Scientist: The target is a bacterial protein with a CMP/dCMP-type deaminase domain, a fold best known from enzymes that remove an amino group from cytosine nucleotides. The binder is a minibinder of 63 residues.
Target sequence: MISFDEMEQVAHQLISPTQLNKYIKYGHVGAVIQSKSGHIYTGINIDTACSMGFCAEHGAIAEMIKQGETRIIRMIAVNRHGNILPPCGRCREFISQIHPENIHAEVKVTQEKVLLLSELLPFDWKKQY
Starting binder sequence: AAMTRKEFIAAINLYVYLTKLKKAGKKNPKQYRKAMAEFRAIIRRIRDPRQRRFLLAFLRRLA

Co-folded model of the target and the binder:
């Protein structure tokens, strides 16, 4: 298990802003997730014309699932300006659907604050389903 | 010259493994020594001084 400070430092190393072509930009946000086994998965954002982009968290999660893991215990994302970014609403929902225990994942949302994913989805429609 | 992203992530996960072995104490001394030697070998292969300093800082946290 590594600390949120160490995860944040790793996330900063992922930032490499790149204009691939007139349609595609990537590498402005870096995300780090730690699975229940303690393994680290990482991702970067891809921004596109026509709004087909992917959050940095999507790439990290895709690799985690590819490696056969579904449980997240900690996650953080940072932008090129050094700010911690909470996950977008799509990522919050996505992670919650992967495994029911992921609502207990710790998410760093500011420099000072860590919340559980359940606190970021307080009226979870899936509880009524 | 510069470490590939794949090699960088492998180094980070090797660091995570070393922290697990250190937390377990002296239960796995051969595994710790082997993993530490591998981590140091990665650091020695780095030509970029910024990448080298980053991983050296992580290495120092294991001390």
């Amino acid at each position: 298990m590594i600390s949120f400070d160490e995860m944040e430092q790793v996330a900063h190393q992922l930032i490499s802003p790149t204009q691939l072509n007139k349609y595609i930009k990537y590498g402005h946000v870096g995300a780090v997730i730690q699975s229940k086994s303690g393994h680290i998965y990482t991702g970067i954002n891809i921004d596109t014309a026509c709004s087909m982009g992917f959050c940095a968290e999507h790439g990290a999660i895709a690799e985690m699932i590819k490696q056969g893991e579904t449980r997240i215990i900690r996650m953080i994302a940072v932008n090129r300006h050094g700010n911690i970014l909470p996950p977008c609403g799509r990522c919050r929902e996505f992670i919650s659907q992967i495994h029911p225990e992921n609502i207990h994942a710790e998410v760093k949302v500011t420099q000072e604050k860590v919340l559980l994913l359940s606190e970021l989805l307080p009226f979870d429609w899936k509880k009524q389903y | 010259a510069a470490m590939t992203r794949k090699e960088f992530i492998a180094a980070i996960n090797l660091y995570v493994y070393l922290t697990k072995l250190k937390k377990a104490g002296k239960k796995n001394p051969k595994q710790y020594r082997k993993a530490m030697a591998e981590f140091r070998a990665i650091i020695r292969r780095i030509r970029d001084p910024r990448q080298r300093r980053f991983l050296l800082a992580f290495l120092r946290r294991l001390a």
Where on the target does the binder sit, and what holds it there?

Colleague: The site combines three kinds of surface. A target helix supplies Glu6, Gln9, Val10, Gln13 and Leu14. Strands supply Gly38, His39, Ile40, Thr42 and Ile44, and loops add Met1, Ile2 and Ser16. So there is a greasy centre around Val10 and Ile40, with polar groups around it and a negative charge at Glu6.

The binder meets this with its first and third helices. On helix 1, Phe8 lies against Gln13, Ile9 against Thr42, and Ile12 against Val10 and Ile40. Asn13 hydrogen-bonds to His39 and, through its side chain, to the backbone of Ile40. Tyr15 contacts Ile2 and Glu6 and hydrogen-bonds to Glu6, while Val16 covers Ile2. On helix 3, Phe54 rests on Gln9, Val10 and Gln13, Phe58 covers Glu6, Gln9 and Val10, and Arg61 forms salt bridges with Asp5 and Glu6.

The structures and the outcomes are all computed: a model builds each interface, and scoring it gives a prediction of binding, not a measurement.

Scientist: The first mutant has two swaps, tyrosine 15 to arginine on helix 1 and phenylalanine 58 to histidine on helix 3. How does it fare?

Colleague: It is expected to reduce affinity greatly, so the parent sequence stays as it is. Tyr15 and Phe58 both lie against Glu6 in the parent, and Phe58 also covers Val10. The model cannot place the mutant reliably, so there are no new contacts to read. Perhaps the loss of two aromatic, largely apolar surfaces is too much, but the pair doesn't show which swap matters more.

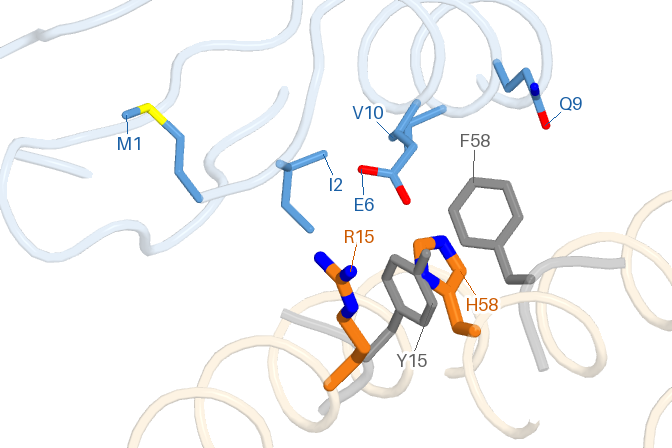
Close-up of tyrosine 15 to arginine and phenylalanine 58 to histidine, with the old side chains in gray, the new ones in orange, and target residues Met1, Ile2, Glu6, Gln9 and Val10 in blue. Only one of the repeated predictions is pictured each time, with dashes for its possible hydrogen bonds; a bond that most other predictions lack is treated as absent in the text.

Scientist: Next, isoleucine 9 to leucine and asparagine 13 to histidine, both on helix 1. One keeps a greasy side chain, the other keeps a polar one.

Colleague: Predicted affinity falls a long way, and the parent sequence is kept. Ile9 touches Thr42, while Asn13 holds His39 and the backbone of Ile40 by hydrogen bonds. Again no dependable placement comes out for the mutant. Histidine can also hydrogen-bond, but it is bulkier than asparagine and may not fit the same spot. The leucine could be contributing too.

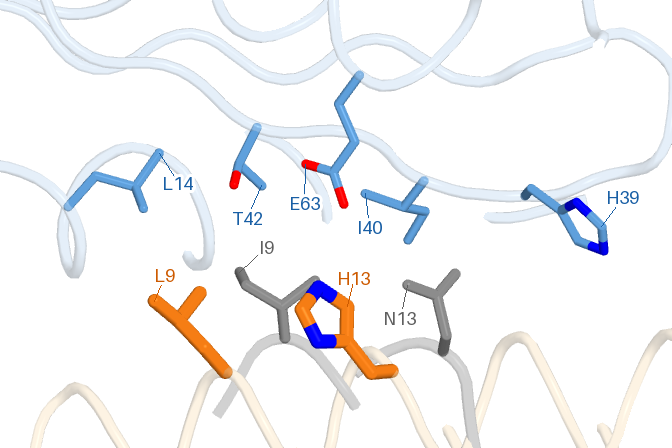
Close-up of isoleucine 9 to leucine and asparagine 13 to histidine, with target residues Leu14, His39, Ile40, Thr42 and Glu63.

Scientist: What about asparagine 13 to isoleucine together with phenylalanine 54 to methionine on helix 3?

Colleague: This mutant is far inferior by the score, and the parent sequence carries on unchanged. Isoleucine cannot make the side-chain hydrogen bonds that Asn13 makes to His39 and Ile40, which is a likely part of the problem. Phe54 covers Gln9, Val10 and Gln13, and methionine is also apolar, so its share of the loss is unclear. The modelled pose is too uncertain to settle it.

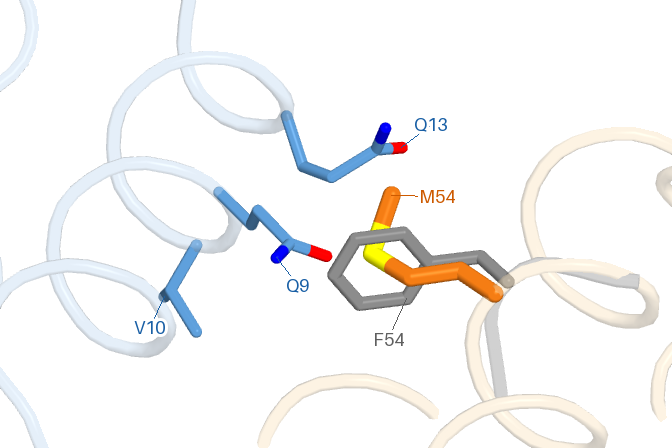
Close-up of phenylalanine 54 to methionine, with the mutant laid onto the parent's pose and target residues Gln9, Val10 and Gln13 drawn.

Scientist: Position 54 again: phenylalanine 54 to leucine, with threonine 19 to serine near the end of helix 1.

Colleague: The mutant is superior by the score and becomes the new parent sequence. Leu54 still rests on Gln9, Val10 and Gln13, so the smaller apolar side chain keeps all three contacts of the phenylalanine. Nearby, Gln51 now lies against Gln13. Arg61 gives up its salt bridge with Asp5 but keeps the one with Glu6. Position 19 goes from a light touch on Met1 and Ile2 to no lasting contact. The two swaps arrive together, so neither can claim the gain.

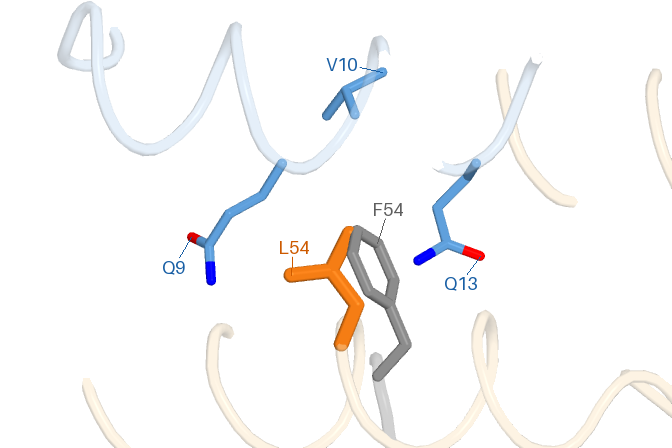
Close-up of phenylalanine 54 to leucine, with target residues Gln9, Val10 and Gln13.

Scientist: On that parent, three swaps at once: lysine 20 to glutamate on helix 1, and leucine 54 to valine and phenylalanine 58 to tyrosine on helix 3.

Colleague: Affinity is expected to drop severely, and the parent sequence stays. Lys20 only grazes Ser37, but Leu54 and Phe58 both cover Val10. Valine is smaller than leucine, and tyrosine brings a polar hydroxyl to a greasy patch, so either could weaken the packing. With three changes and no trustworthy pose, the blame can't be divided.

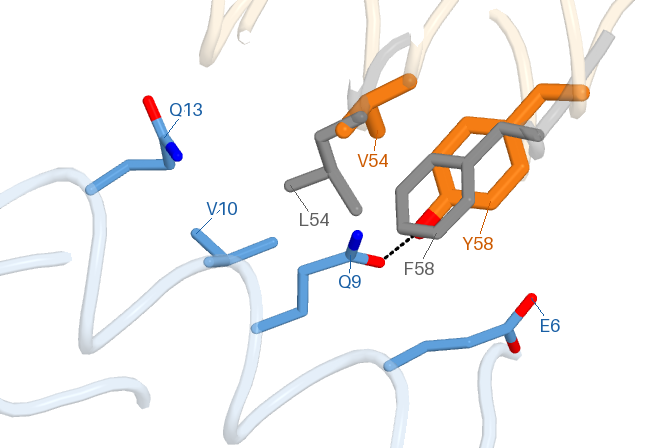
Close-up of phenylalanine 58 to tyrosine and leucine 54 to valine, with target residues Glu6, Gln9, Val10 and Gln13.

Scientist: Then phenylalanine 58 to serine and arginine 61 to serine, neighbours one turn apart on helix 3.

Colleague: Predicted affinity collapses, so nothing is carried forward. In the parent, Phe58 covers Glu6 and Val10, and Arg61 pairs its positive charge with Glu6. Serine is small and uncharged, so it can replace neither the aromatic bulk nor the salt bridge. That probably explains the result, though the model gives no firm view of the mutant interface and the two losses can't be separated.

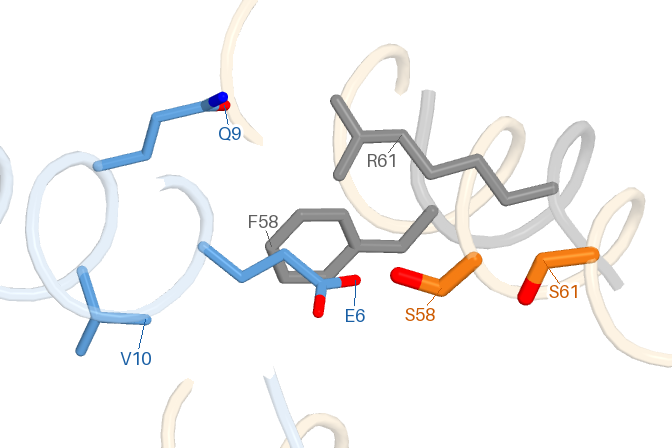
Close-up of phenylalanine 58 to serine and arginine 61 to serine, with target residues Glu6, Gln9 and Val10.

Scientist: Now a single swap, phenylalanine 8 to glutamate on helix 1.

Colleague: By the score this mutant is far inferior, and the parent sequence remains. Phe8 lies against Val10 and Gln13. Glu8 loses Val10 and only brushes Gln13, and Gln51 loses its own contact with Gln13. A charged side chain is a poor partner for apolar Val10, which likely accounts for much of the fall. Here the effect belongs to one swap alone.

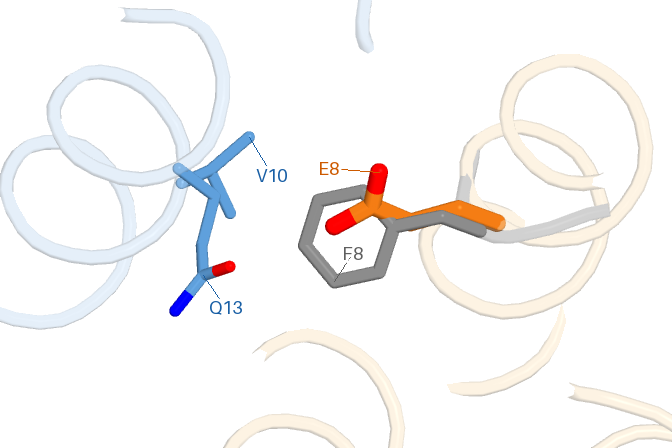
Close-up of phenylalanine 8 to glutamate, with target residues Val10 and Gln13.

Scientist: Another single swap: tyrosine 15 to arginine, this time without a partner. Glu6 is negative, after all.

Colleague: It is expected to reduce affinity by a wide margin, and Tyr15 stays in the parent sequence. Arg15 does form a salt bridge with Glu6. In exchange, the tyrosine's packing on Ile2 and Glu6 goes, as does its hydrogen bond to Glu6, and Val16 also comes away from Ile2. The new charge pair apparently doesn't repay the lost apolar contact.

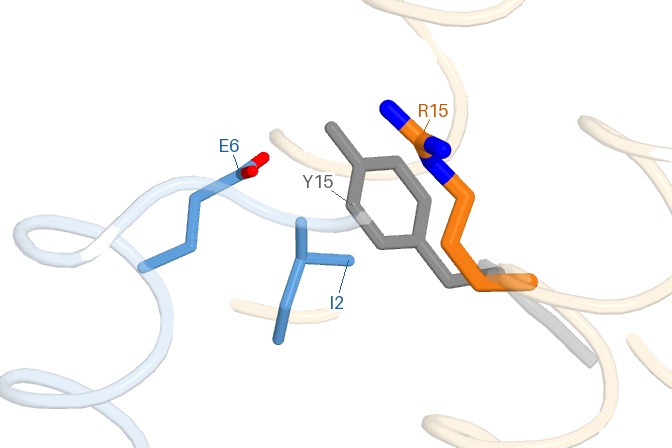
Close-up of tyrosine 15 to arginine, with target residues Ile2 and Glu6.

Scientist: Arginine 50 to glycine, alone, at the start of helix 3?

Colleague: Predicted affinity rises, and Gly50 joins the parent sequence. The contacts don't explain why. Position 50 only skims Gln13 before and after the swap, and Leu54 even loses its contact with Gln13 while keeping Gln9 and Val10. The gain can be assigned to this swap, but its cause stays open.

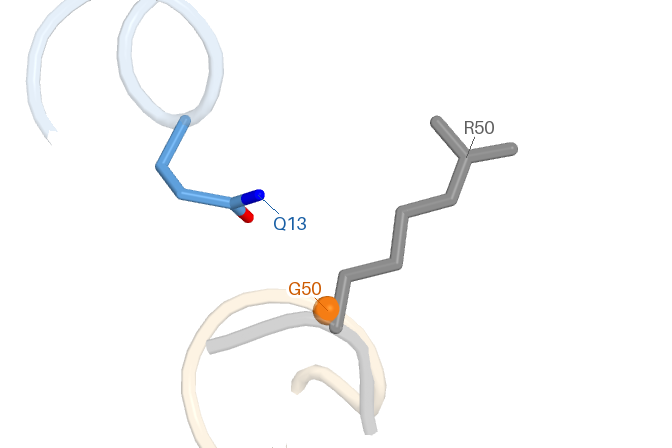
Close-up of arginine 50 to glycine, with target residue Gln13.

Scientist: Three swaps next: asparagine 13 to histidine, aspartate 48 to glutamate in the loop before helix 3, and leucine 54 to phenylalanine.

Colleague: The mutant scores far below the parent sequence, which is retained. Asn13 still has its hydrogen bonds to His39 and the Ile40 backbone to lose, and Leu54 its packing on Gln9 and Val10. Asp48 merely touches Gln13, and glutamate keeps its charge. The bulkier histidine may again be a bad fit, but the pose is unreliable and the swaps can't be told apart.

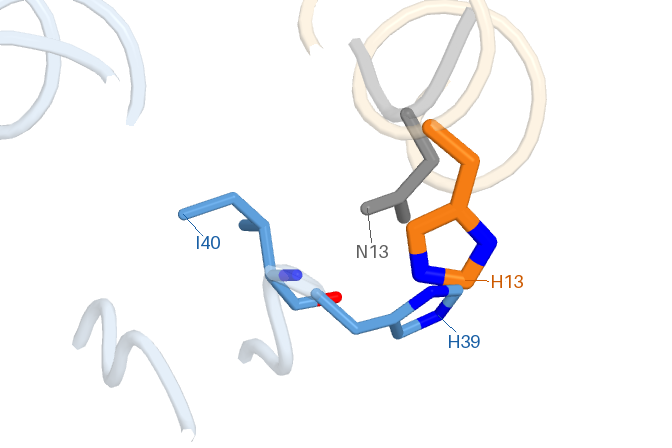
Close-up of asparagine 13 to histidine, with the mutant laid onto the parent's pose and target residues His39 and Ile40 drawn.

Scientist: And a trio on helix 1: arginine 5 to asparagine, isoleucine 12 to valine, lysine 23 to glutamate.

Colleague: This one is expected to enhance affinity, and all three swaps enter the parent sequence. Val12 keeps the contacts of Ile12 with Val10 and Ile40, so a slightly smaller apolar side chain still suits that patch. Position 5 trades a faint contact with Ser16 for faint ones with Gln13 and Leu14, and Glu23 comes just within reach of Met1. These are small shifts, and they don't reveal which swap helps.

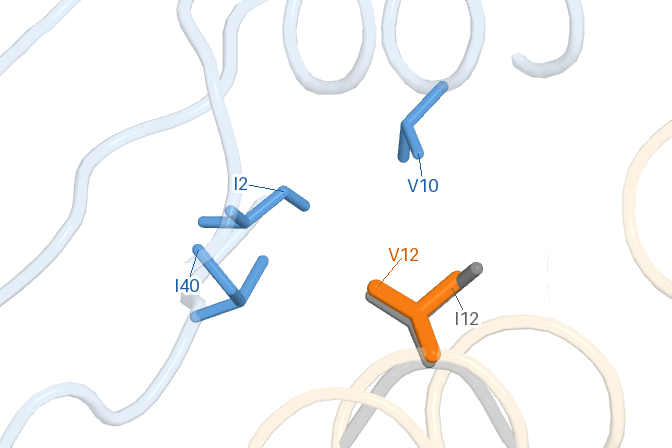
Close-up of isoleucine 12 to valine, with target residues Ile2, Val10 and Ile40.

Scientist: Consider alanine 2 to asparagine, near the start of the chain, with alanine 57 to lysine on helix 3.

Colleague: Predicted affinity hardly moves, so the parent sequence is left alone. Position 2 has no lasting contact with either residue. Lys57 reaches Gln9, but only lightly. With so little changed at the interface, a flat result is unsurprising.

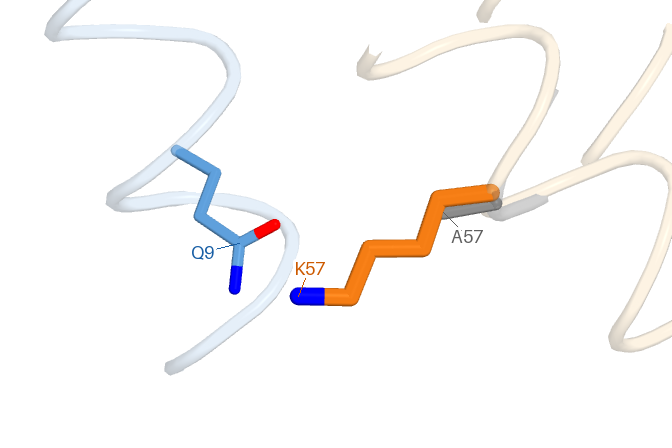
Close-up of alanine 57 to lysine, with target residue Gln9.

Scientist: Serine 19 to valine and glutamate 23 to aspartate, both toward the end of helix 1?

Colleague: The score is about level, and neither swap is adopted. Val19 grazes Met1 just as Ser19 does. Asp23 gains a hydrogen bond from its side chain to the backbone of Met1, where Glu23 makes only slight contact. One extra polar contact at the rim seems to add little here.

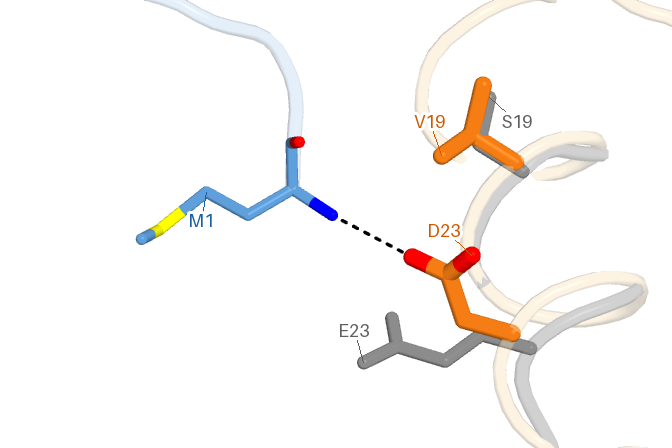
Close-up of glutamate 23 to aspartate and serine 19 to valine, with target residue Met1.

Scientist: Phenylalanine 8 to tryptophan, a larger aromatic, paired with lysine 20 to arginine.

Colleague: The mutant is inferior by the score, though not drastically, and the parent sequence holds. Phe8 now covers Val10, Gln13 and Leu14. Trp8 keeps the first two but loses Leu14, and Gln51 moves off Gln13. Position 20 loses its slight contact with Ser37. The extra bulk of tryptophan may disturb the packing, but the arginine could also play a part.

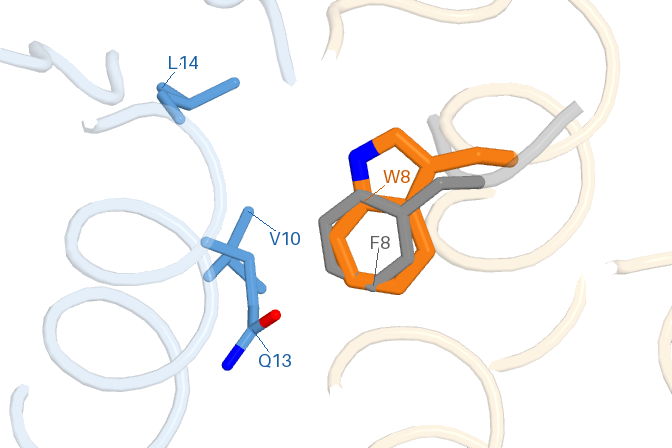
Close-up of phenylalanine 8 to tryptophan, with target residues Val10, Gln13 and Leu14.

Scientist: Isoleucine 9 to threonine, opposite Thr42, and aspartate 48 to lysine in the loop.

Colleague: Predicted affinity goes up, and both swaps are carried forward. Thr9 still packs against Thr42 and now hydrogen-bonds to it as well, a sensible match of polar with polar. Lys48 shifts from a light touch on Gln13 to light touches on Leu14 and Ser16. Elsewhere, Asn5 settles on Leu14, the Gln51 side chain hydrogen-bonds to the backbone of Gln13, and Leu54 regains Gln13. The gain belongs to the pair.

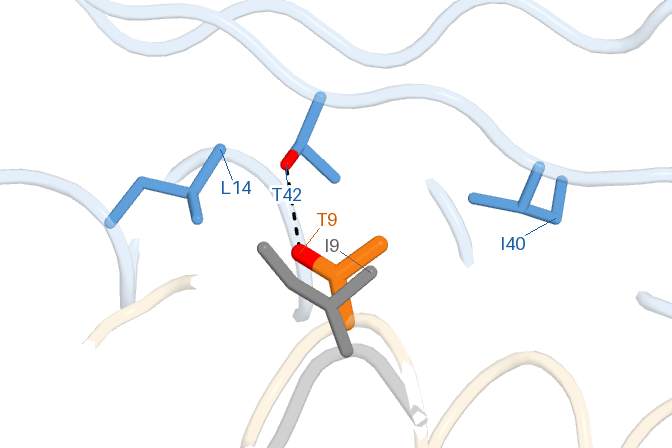
Close-up of isoleucine 9 to threonine, with target residues Leu14, Ile40 and Thr42.

Scientist: On this parent, lysine 48 to tyrosine and phenylalanine 58 to isoleucine.

Colleague: Affinity is expected to be reduced, and the parent sequence stands. Ile58 has no lasting contact with the target, whereas Phe58 covers Glu6 and Val10. Isoleucine is apolar but lacks the breadth of an aromatic ring, which probably matters here. Tyr48 keeps a faint contact with Ser16 and loses Leu14, so it may contribute too.

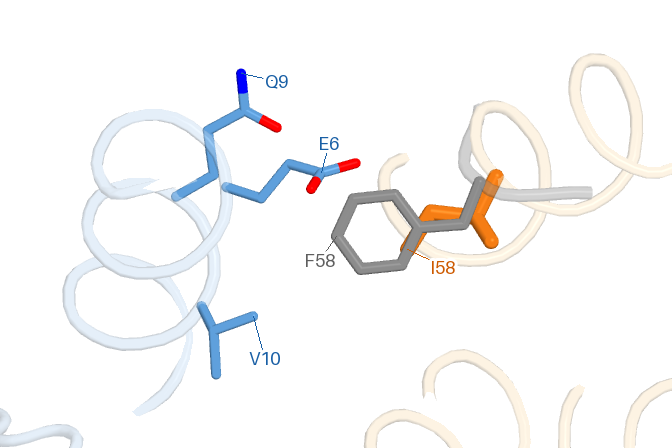
Close-up of phenylalanine 58 to isoleucine, with target residues Glu6, Gln9 and Val10.

Scientist: Alanine 57 to lysine returns, now with arginine 61 to lysine.

Colleague: No real change in predicted affinity, so the parent sequence keeps Ala57 and Arg61. Lys57 hydrogen-bonds to Gln9. Lys61 retains the salt bridge with Glu6 but not the packing that Arg61 adds. The small gain and small loss may cancel.

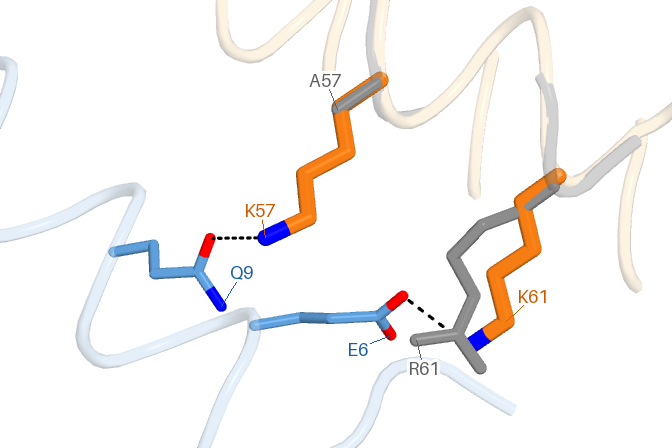
Close-up of arginine 61 to lysine and alanine 57 to lysine, with target residues Glu6 and Gln9.

Scientist: And valine 16 to isoleucine, again with arginine 61 to lysine?

Colleague: The mutant comes out roughly equal to the parent sequence and does not replace it. Ile16 covers Ile2 and extends to Ile40, and the Lys20 side chain gains a hydrogen bond to the backbone of Ser37. Against that, Asn13 loses its packing on Ile40, Leu54 loses Gln13, and Lys61 keeps only the salt bridge with Glu6. Gains and losses plausibly offset each other.

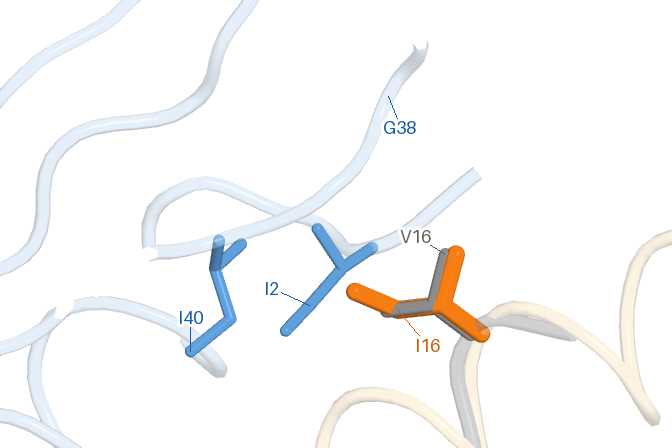
Close-up of valine 16 to isoleucine, with target residues Ile2, Gly38 and Ile40.

Scientist: Which design stands as the best overall?

Colleague: The parent sequence that emerges from the mutant with threonine 9 and lysine 48. It differs from the start at eight positions: Asn5, Thr9, Val12, Ser19, Glu23, Lys48, Gly50 and Leu54. Its predicted affinity is far higher than that of the starting design, and its modelled interface is a confident one.
Final binder sequence: AAMTNKEFTAAVNLYVYLSKLKEAGKKNPKQYRKAMAEFRAIIRRIRKPGQRRLLLAFLRRLA

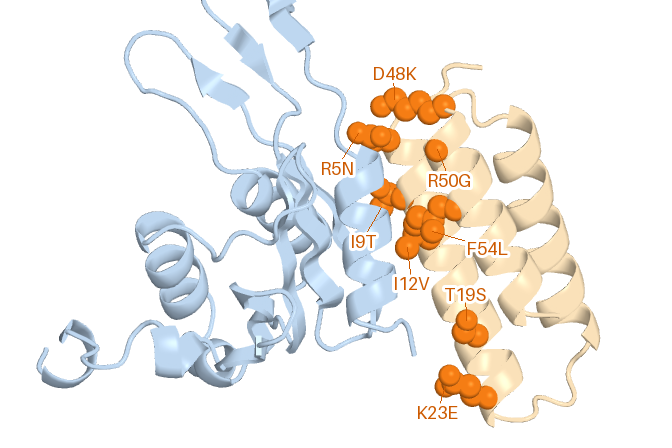
The whole final complex, with the target in pale blue, the binder in pale orange, and the side chains that differ from the start as orange spheres.

Scientist: So what does this target want from a binder?

Colleague: The predictions favor an apolar core facing Val10 and its neighbours. Phenylalanine is the best residue tried at position 8: glutamate alone is heavily penalized, and tryptophan falls short in a pair. Phenylalanine also looks best at 58, where histidine, tyrosine, serine and isoleucine all accompany losses, though never alone. Leucine is favored at 54 and valine is accepted at 12, both as parts of improved combinations.

Around that core, polar groups need matching partners. Asn13 serves His39 and the Ile40 backbone, and every mutant that replaces it does far worse, always with other swaps present. Thr9 suits Thr42. Tyr15 offers Glu6 a hydrogen bond as well as packing, and arginine there is costly even by itself. Position 61 should carry a positive charge for Glu6. Lysine seems to do about as well as arginine, while serine appears only in a mutant that also loses Phe58.

At the edges, positions 2, 19 and 57 look tolerant, and Gly50 helps for reasons the contacts don't show. What to avoid is charge against the greasy patch, lost aromatic surface at 8, 15 or 58, and the assumption that a new salt bridge or hydrogen bond pays for lost packing.